# Shaping a minibinder for a Thermofilum OB domain protein

The surface covered here belongs to an OB domain-containing protein from Thermofilum and spans an early strand, a neighbouring sheet face and a helix near the C-terminus. Every structure and binding verdict below comes from computation, not experiment.

Target: MQENSDTREIYLDCFLKIYPWEIKTNNVKRGTNIFVKIQLGNIILYSRKVSLAGRVKEIYKGEKFTDILLEAKEDVVPLRLWPEKQHLLDVKNIEENSFLKAFGTLREDRDGNIYVSVLALSRIPENHIESFYTSVGEDRKFFERFLKNNNTGVS

Starting binder, 75 residues: EDYLYLFVRLRDRNTGKRFAIAFEYEADDDDDDDDDGYKLKKIKVFEGGDGFPLSREELRAFAYRQLDEFIEIED

Folding the sequences together gives this model.
């Protein structure tokens, strides 16, 4: 199928830290599931569980759910709080300009736009945003080395 | 004692091999400090073969990067 037959496809079952743009530019739909697809040389990581960090740009409270627009790395990611998660706004005292780390699953709305369905939120200091995104890179180096070494590959 | 667990599970689609790494963290019980952090207590690697190639330092660094957590979220 692929012209490069050495490609390894690895499915993760954990929250993968990602860059904000990757929910739009690096996804694949499999049935009703949306996976982020991360290329690491000849390895492809897939995960439907993701984590992101950023600043609350806007909060849109609706009748059916609330959307938090999370800004990070000059991009915006919609975080959706379904009714069972609505309480997180009050419990965590979340408002515009709060700094957050979010954990959730990728979902697609009726218009085909990708959003993160929130499972958990944590308030963080502003300076943790940059260290979060440094961790994105470091975690990917970890997965790449782990998988190359377990495939008897050279690195 | 307060323990937190993080499980990282991977499946290689090409070979069918499954890997799991479990990290166990314990609340830092240093009575002299008011630190309310967690310390890495155990690392256990489950894989389809012997000889986990990553160094203990690499595993510890990864584990501590995960600590700012909702580690208690069940999979």
């Amino acid at each position: 199928m692929q012209e490069n037959s050495d490609t390894r496809e690895i499915y993760l079952d954990c929250f993968l830290k990602i860059y904000p743009w990757e929910i739009k530019t690096n996804n694949v739909k499999r049935g009703t599931n949306i996976f982020v697809k991360i290329q690491l040389g000849n390895i492809i990581l897939y995960s439907r569980k993701v984590s992101l960090a950023g600043r609350v740009k806007e909060i849109y409270k609706g009748e059916k759910f609330t959307d938090i627009l999370l800004e990070a790395k000059e991009d915006v990611v919609p975080l959706r709080l379904w009714p069972e998660k609505q309480h997180l706004l009050d419990v965590k005292n979340i408002e515009e300009n709060s700094f957050l780390k979010a954990f959730g699953t990728l979902r697609e709305d009726r218009d085909g736009n990708i959003y993160v369905s929130v499972l958990a939120l944590s308030r963080i200091p502003e300076n943790h945003i940059e260290s979060f995104y440094t961790s994105v890179g470091e975690d990917r180096k970890f997965f790449e080395r782990f998988l190359k070494n377990n495939n008897t590959g050279v690195s | 004692e307060d323990y937190l667990y993080l499980f990282v599970r991977l499946r290689d689609r090409n070979t069918g091999k499954r890997f799991a790494i479990a990290f166990e963290y314990e609340a830092d019980d240093d009575d002299d400090d008011d630190d309310d952090g967690y310390k890495l207590k155990k690392i256990k690697v489950f894989e389809g073969g012997d000889g986990f190639p990553l160094s203990r330092e690499e595993l510890r660094a990864f584990a501590y990067r995960q600590l700012d957590e909702f580690i208690e979220i069940e999979d």

Each design mutates the current lead, initially the starting binder. Mutations always name binder residues.

## The first strand and its surroundings

Problem: L10->M alters the first strand of the starting binder, which has no reliable pose to show contacts. How does this design stack up in predicted binding?

Solution: Ahead, and it becomes the current lead. M10 nestles against target I10, L12 and F146, its flexible, nonpolar chain probably fitting this greasy patch.

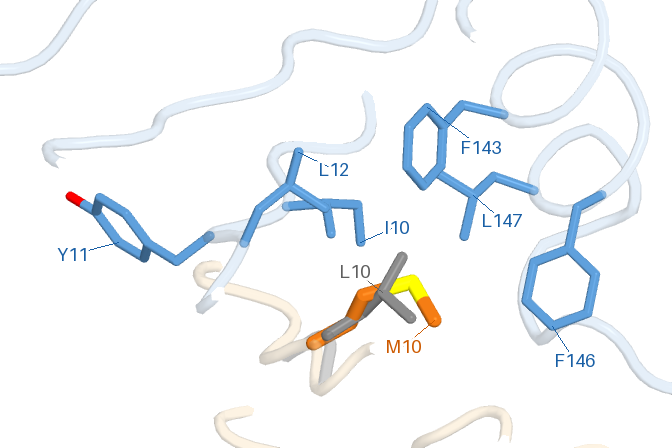
L10->M near target I10, L12 and F146, with old side chains gray, new ones orange and target residues blue. Only one of the repeated predictions is pictured each time, with dashes for its possible hydrogen bonds; the text follows the consensus of the predictions, so the two can differ.

Problem: Take R11->Q, R13->E and R65->F. Binder R11 and R13 pair backbones with target Y11 and E9; R13 and helix residue R65 form salt bridges to target E9 and D139. Is this design a poorer predicted binder?

Solution: Yes, far poorer, with no dependable pose. Removing positive charges that face acids is a plausible cause.

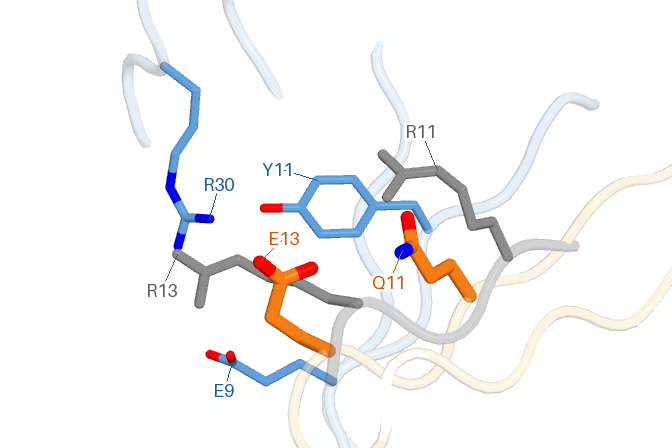
R13->E and R11->Q near target E9, Y11 and R30.

Problem: Binder M10 touches target I10, L12 and F146, while helix residue F62 touches target D139, F142 and F143. Say whether M10->K with F62->L hurts or helps predicted binding.

Solution: It hurts badly, and placement becomes uncertain. Burying a charge, losing a ring or both could be responsible.

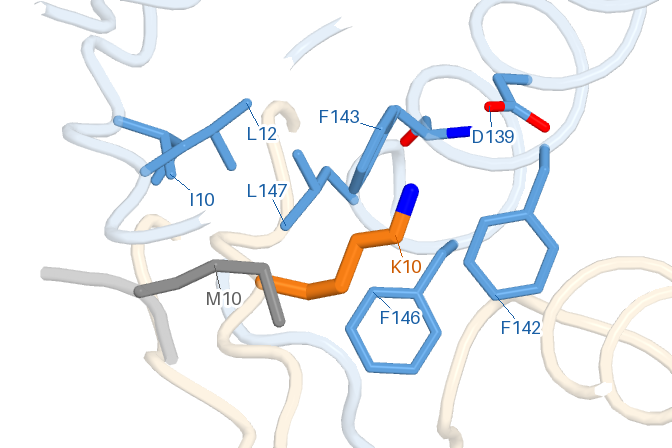
M10->K, overlaid on the earlier pose, near target I10, L12 and F146.

Problem: Binder loop residue L54 rests on target F142, R145 and F146. Is L54->F predicted to be deleterious?

Solution: Yes, and no clear pose emerges. There may be too little room for a ring.

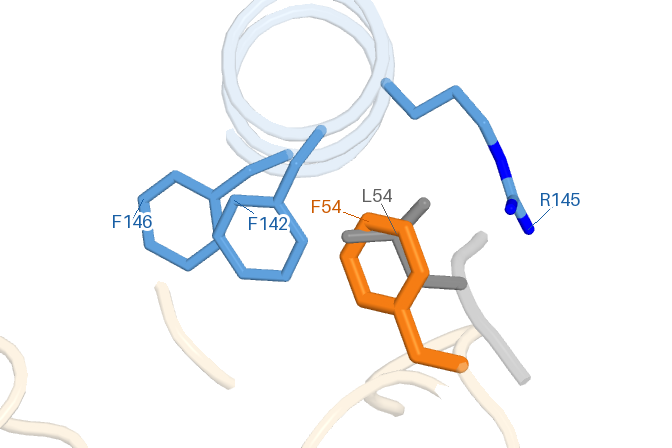
L54->F near target F142, R145 and F146.

Problem: Binder R9 and R11 pair backbones with target D13 and Y11; R9 and helix residue E58 form salt bridges to target D13 and R145. What happens to predicted binding with R9->H, R11->I and E58->I?

Solution: It weakens, without a settled pose. The missing charge pairs may explain this.

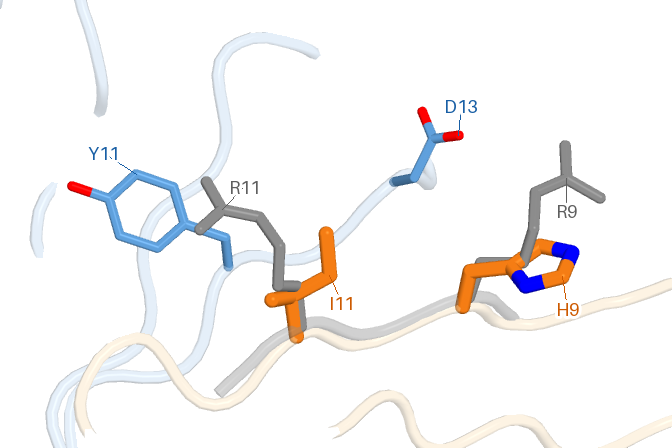
R9->H and R11->I near target Y11 and D13.

## The helix and flanking loops

Problem: The binder's last residue, D75, makes a backbone hydrogen bond to target K92. If the current lead acquires D75->E, which way does predicted binding move?

Solution: Probably nowhere, so D75 stays. E75 only grazes target K92. Elsewhere, binder N14 gains a hydrogen bond to target T7 and binder R9 loses its salt bridge, perhaps an even trade.

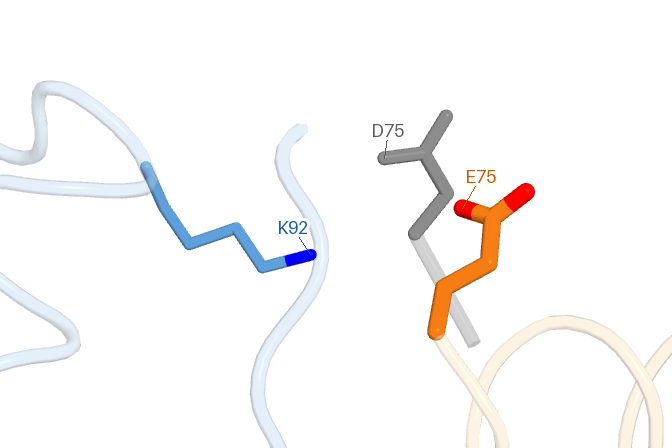
D75->E beside target K92.

Problem: Binder F62 lies against target D139, F142 and F143; binder R65 touches target S135 and E138 and pairs with D139. How does a design with F62->W and R65->Q stack up in predicted binding?

Solution: Far behind, with no trustworthy pose. Tryptophan may crowd the site, and glutamine cannot form the salt bridge.

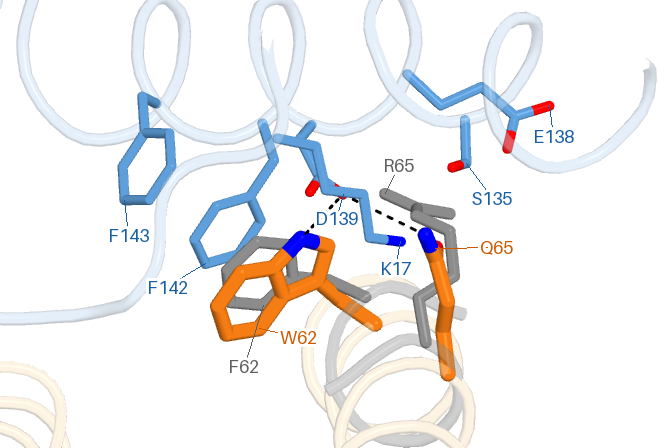
F62->W and R65->Q near target E138, D139, F142 and F143.

Problem: Consider F52->W, R65->E and D75->M. The old residues contact target F146, D139 and K92, respectively. Is this design a poorer predicted binder?

Solution: Yes, much poorer, and its placement is unresolved. An acid facing target E138 and D139 should be repelled, though the other mutations may contribute.

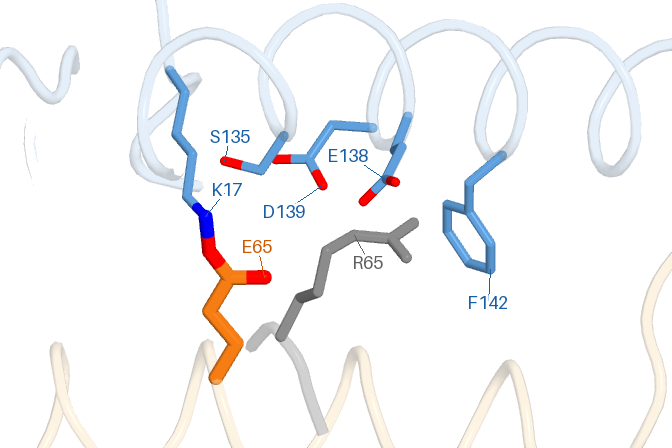
R65->E near target S135, E138 and D139.

Problem: Binder D12 pairs with target R8 and touches I10, while binder L59 and F62 both meet target F142. Say whether D12->K, L59->I and F62->Y hurt or help predicted binding.

Solution: They hurt greatly, leaving no reliable pose. Lysine may repel target R8, and the helix mutations may disturb a close fit.

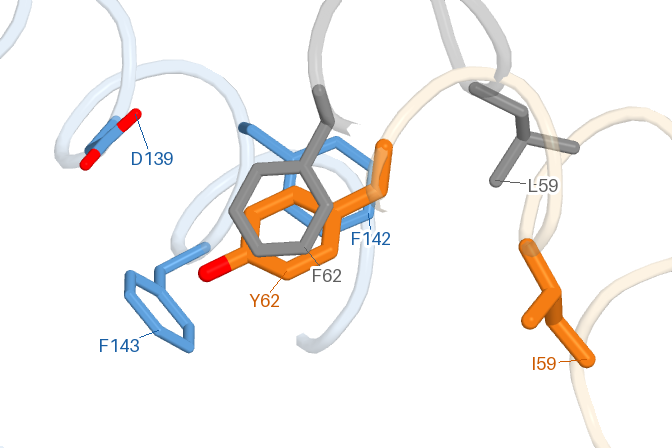
F62->Y and L59->I near target D139, F142 and F143.

Problem: Binder L54 still contacts target F142, R145 and F146. Is L54->A predicted to be deleterious?

Solution: No, it is highly advantageous and gives the new lead. A54 keeps only target F142, but binder P53 and E58 now press against target F146 and R145. Given the phenylalanine result, a small side chain probably lets its neighbours settle closer.

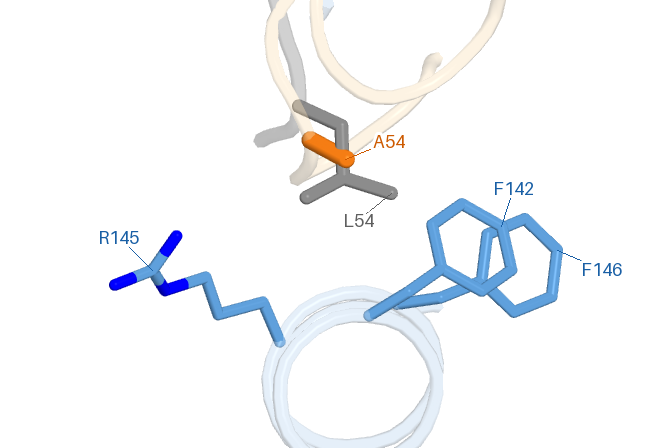
L54->A near target F142, R145 and F146.

Problem: Binder R13 joins target E9 by backbone and charge, loop residue D50 brushes target G153, and binder E58 pairs with target R145. What happens to predicted binding with R13->P, D50->F and E58->K?

Solution: It weakens sharply, with no convincing pose. Proline lacks a backbone hydrogen to donate, and lysine faces a like charge; either could matter.

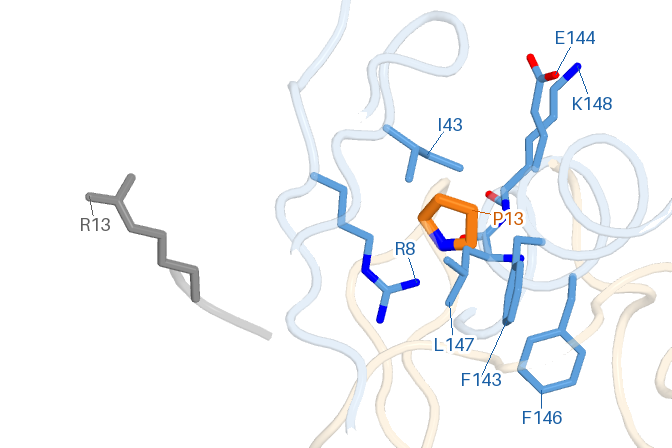
R13->P, overlaid on the earlier pose, with target R8, F143, F146 and L147.

## The helix end and the loop beside the target's helix

Problem: Binder helix residue E69 forms a salt bridge with target K17 and touches F103. If the current lead acquires E69->W, which way does predicted binding move?

Solution: Downward, most likely. W69 spreads over target K17, K101, I124, H128 and F132, yet this lysine-flanked spot apparently prefers an acid to extra bulk.

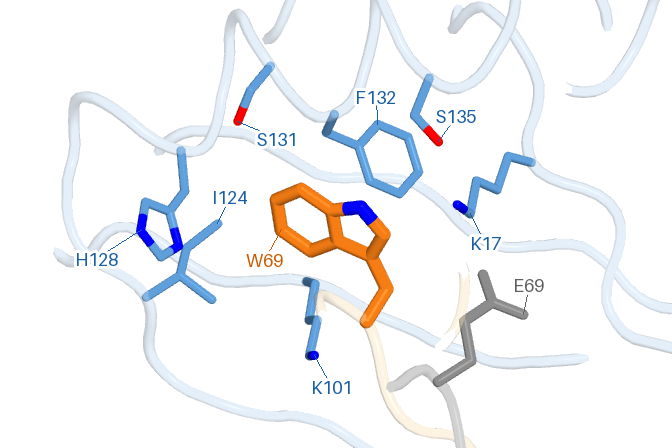
E69->W near target K17, K101, I124, H128 and F132.

Problem: At the helix end, binder E72 pairs with target K101, and binder I73 touches target F15, F103 and A120. How does a design with E72->D and I73->R stack up in predicted binding?

Solution: Ahead, so both carry forward. D72 keeps the salt bridge, R73 keeps both rings, and binder E69 switches its pairing from target K17 to K101. These contacts do not clearly explain the gain.

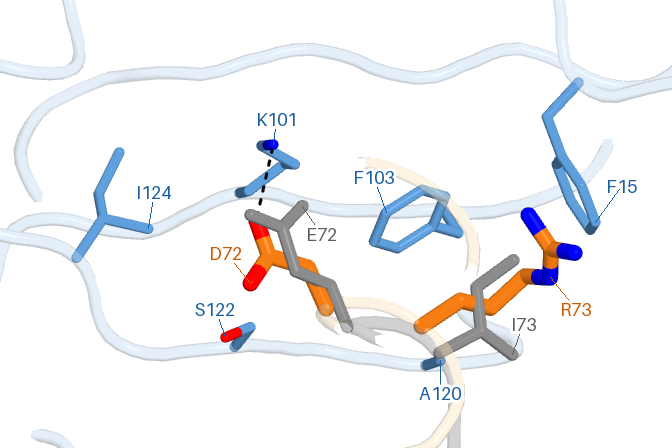
E72->D and I73->R near target F15, K101 and F103.

Problem: Take E47->G, P53->D and R73->F. Binder loop residue E47 has no lasting contact, P53 touches target F146, and R73 touches target F15 and F103. Is this design a poorer predicted binder?

Solution: No, a better one, and it takes the lead. G47 remains out of contact, D53 skims target N149, and F73 adds target A120. A ring plausibly suits this nonpolar patch, though its share is not isolated.

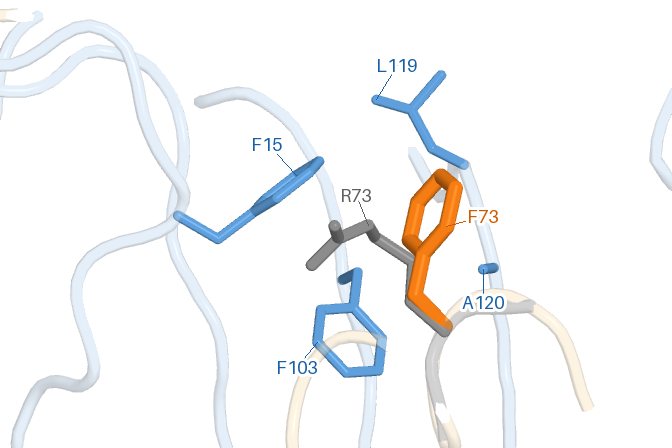
R73->F near target F15, F103, L119 and A120.

Problem: In the binder's loops, G48 brushes target N151, F52 rests on target F146, and D75 bonds to target K92 and S122. Say whether G48->K, F52->T and D75->N hurt or help predicted binding.

Solution: They help, and all are kept. K48 and T52 hydrogen-bond to the backbone of target F146, and T52 and binder D53 to that of target R145. Binder D50 pairs with target R8. This network probably outweighs K48's closeness to that arginine and N75 keeping only its backbone bond.

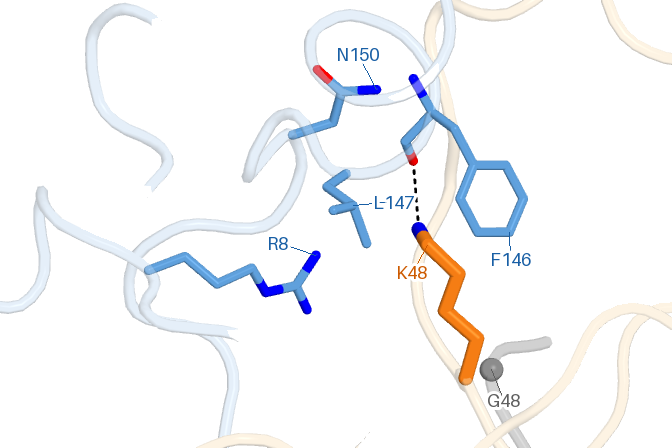
G48->K near target R8, F146, L147 and N150.

## Across the interface

Problem: Binder V45, in the third strand, touches target F146; binder E69 contacts target K17, S51 and F103 and pairs with K101. Is V45->I with E69->D predicted to be deleterious?

Solution: No, it is neutral, and the current lead stands. I45 still meets target F146, and D69 pairs with both lysines. Similar chemistry seems to do similar work.

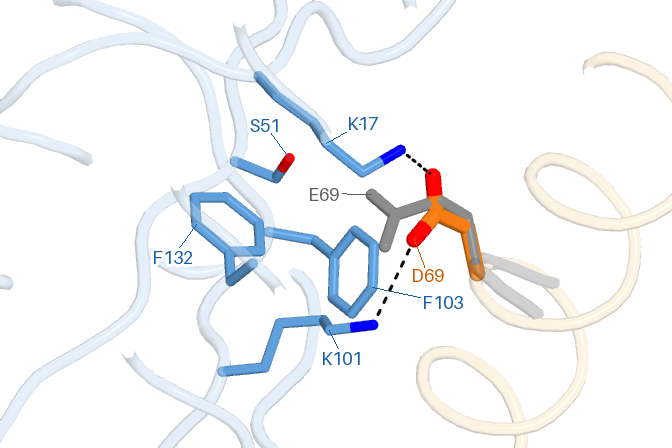
E69->D near target K17, S51, K101 and F103.

Problem: Binder R11 pairs backbones with target Y11, L59 touches target F142 and F146, and F73 covers target F15, F103 and A120. What happens to predicted binding with R11->Y, L59->F and F73->R?

Solution: It weakens greatly, and the pose shifts. Binder Y11 preserves the pairing, but F59 loses target F142, and R73 leaves its patch to sit near like-charged target K92. Arginine at 73 served in an earlier lead, so the combination may be responsible.

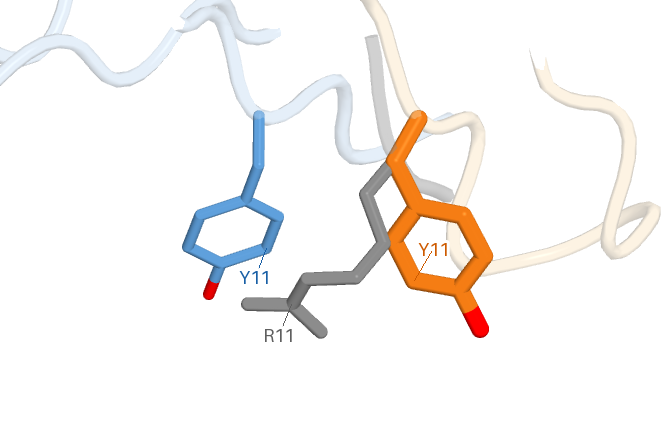
R11->Y beside target Y11.

Problem: Binder D53 bonds to target R145, K148 and N150, E69 pairs with target K101, and F73 covers the patch around target F15. If the current lead acquires D53->N, E69->Y and F73->E, which way does predicted binding move?

Solution: Downward, most likely. N53 keeps its hydrogen bonds, Y69 reaches target F15, and E73 makes no lasting contact. The lost salt bridges to target K148 and K101 and the vacated patch are likely costs.

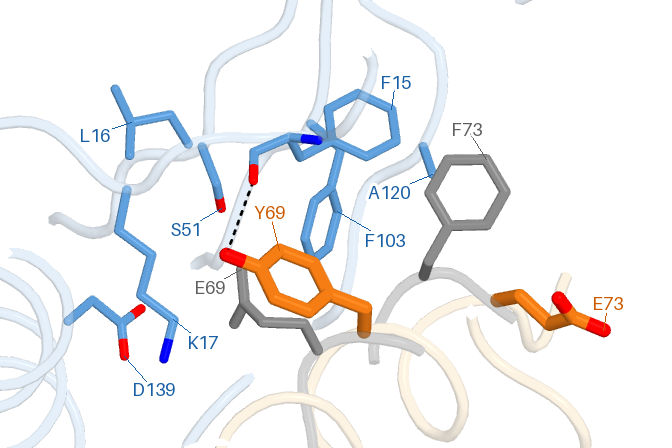
E69->Y and F73->E near target F15, K17, F103 and A120.

Problem: Binder E58 and E69 pair with target R145 and K101, while L59 meets target F142 and F146. How does a design with E58->I, L59->M and E69->Y stack up in predicted binding?

Solution: Far behind, without a credible pose. Stripping acids from their basic partners may be the cause.

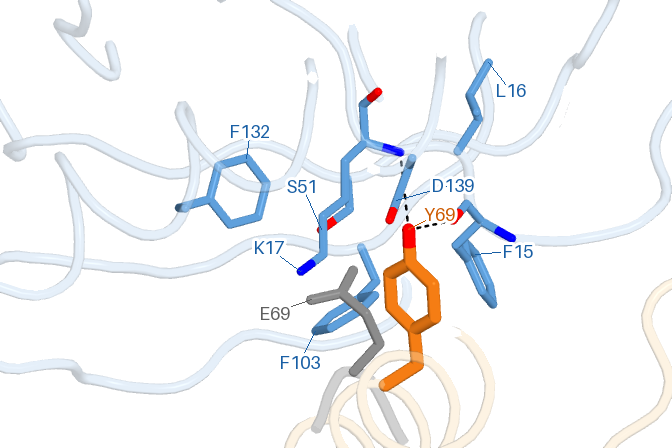
E69->Y near target F15, K17, S51 and F103.

## What the target wants

The best design overall carries L10->M, E47->G, G48->K, F52->T, P53->D, L54->A, E72->D, I73->F and D75->N. It is predicted to bind far better than the start, with a well-defined interface.

Final binder: EDYLYLFVRMRDRNTGKRFAIAFEYEADDDDDDDDDGYKLKKIKVFGKGDGTDASREELRAFAYRQLDEFIDFEN

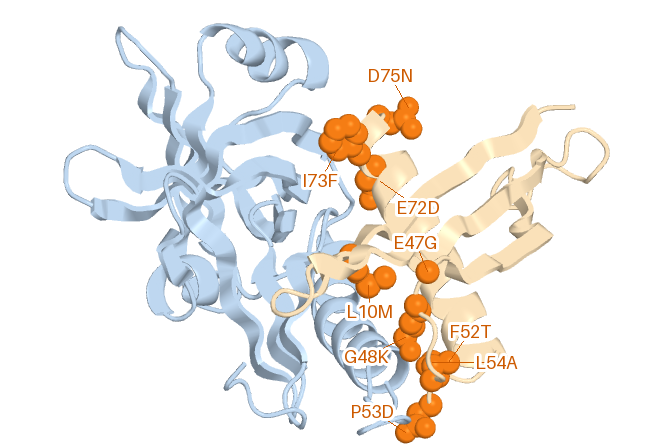
The final complex, with target pale blue, binder pale orange and side chains that differ from the start as orange spheres.

The predictions favor a binder strand whose positions 9, 11 and 13 pair backbones with target D13, Y11 and E9. They favor nonpolar packing: binder M10 against target I10, L12 and F146, binder L59 and F62 around target F142, and binder F73 on target F15 and F103. Binder position 54 does best small, with polar neighbours at 48, 52 and 53 bonding to the target's backbone at R145 and F146.

Favored charges are binder arginines at 13 and 65, facing target E9 and D139, and binder acids at 53, 58, 69 and 72, facing target K148, R145 and K101. Single mutations argue against bulky rings at binder positions 54 and 69. Evidence from combined mutations, which is less certain, argues against removing these charges, replacing binder F62 or putting a charge at binder position 10.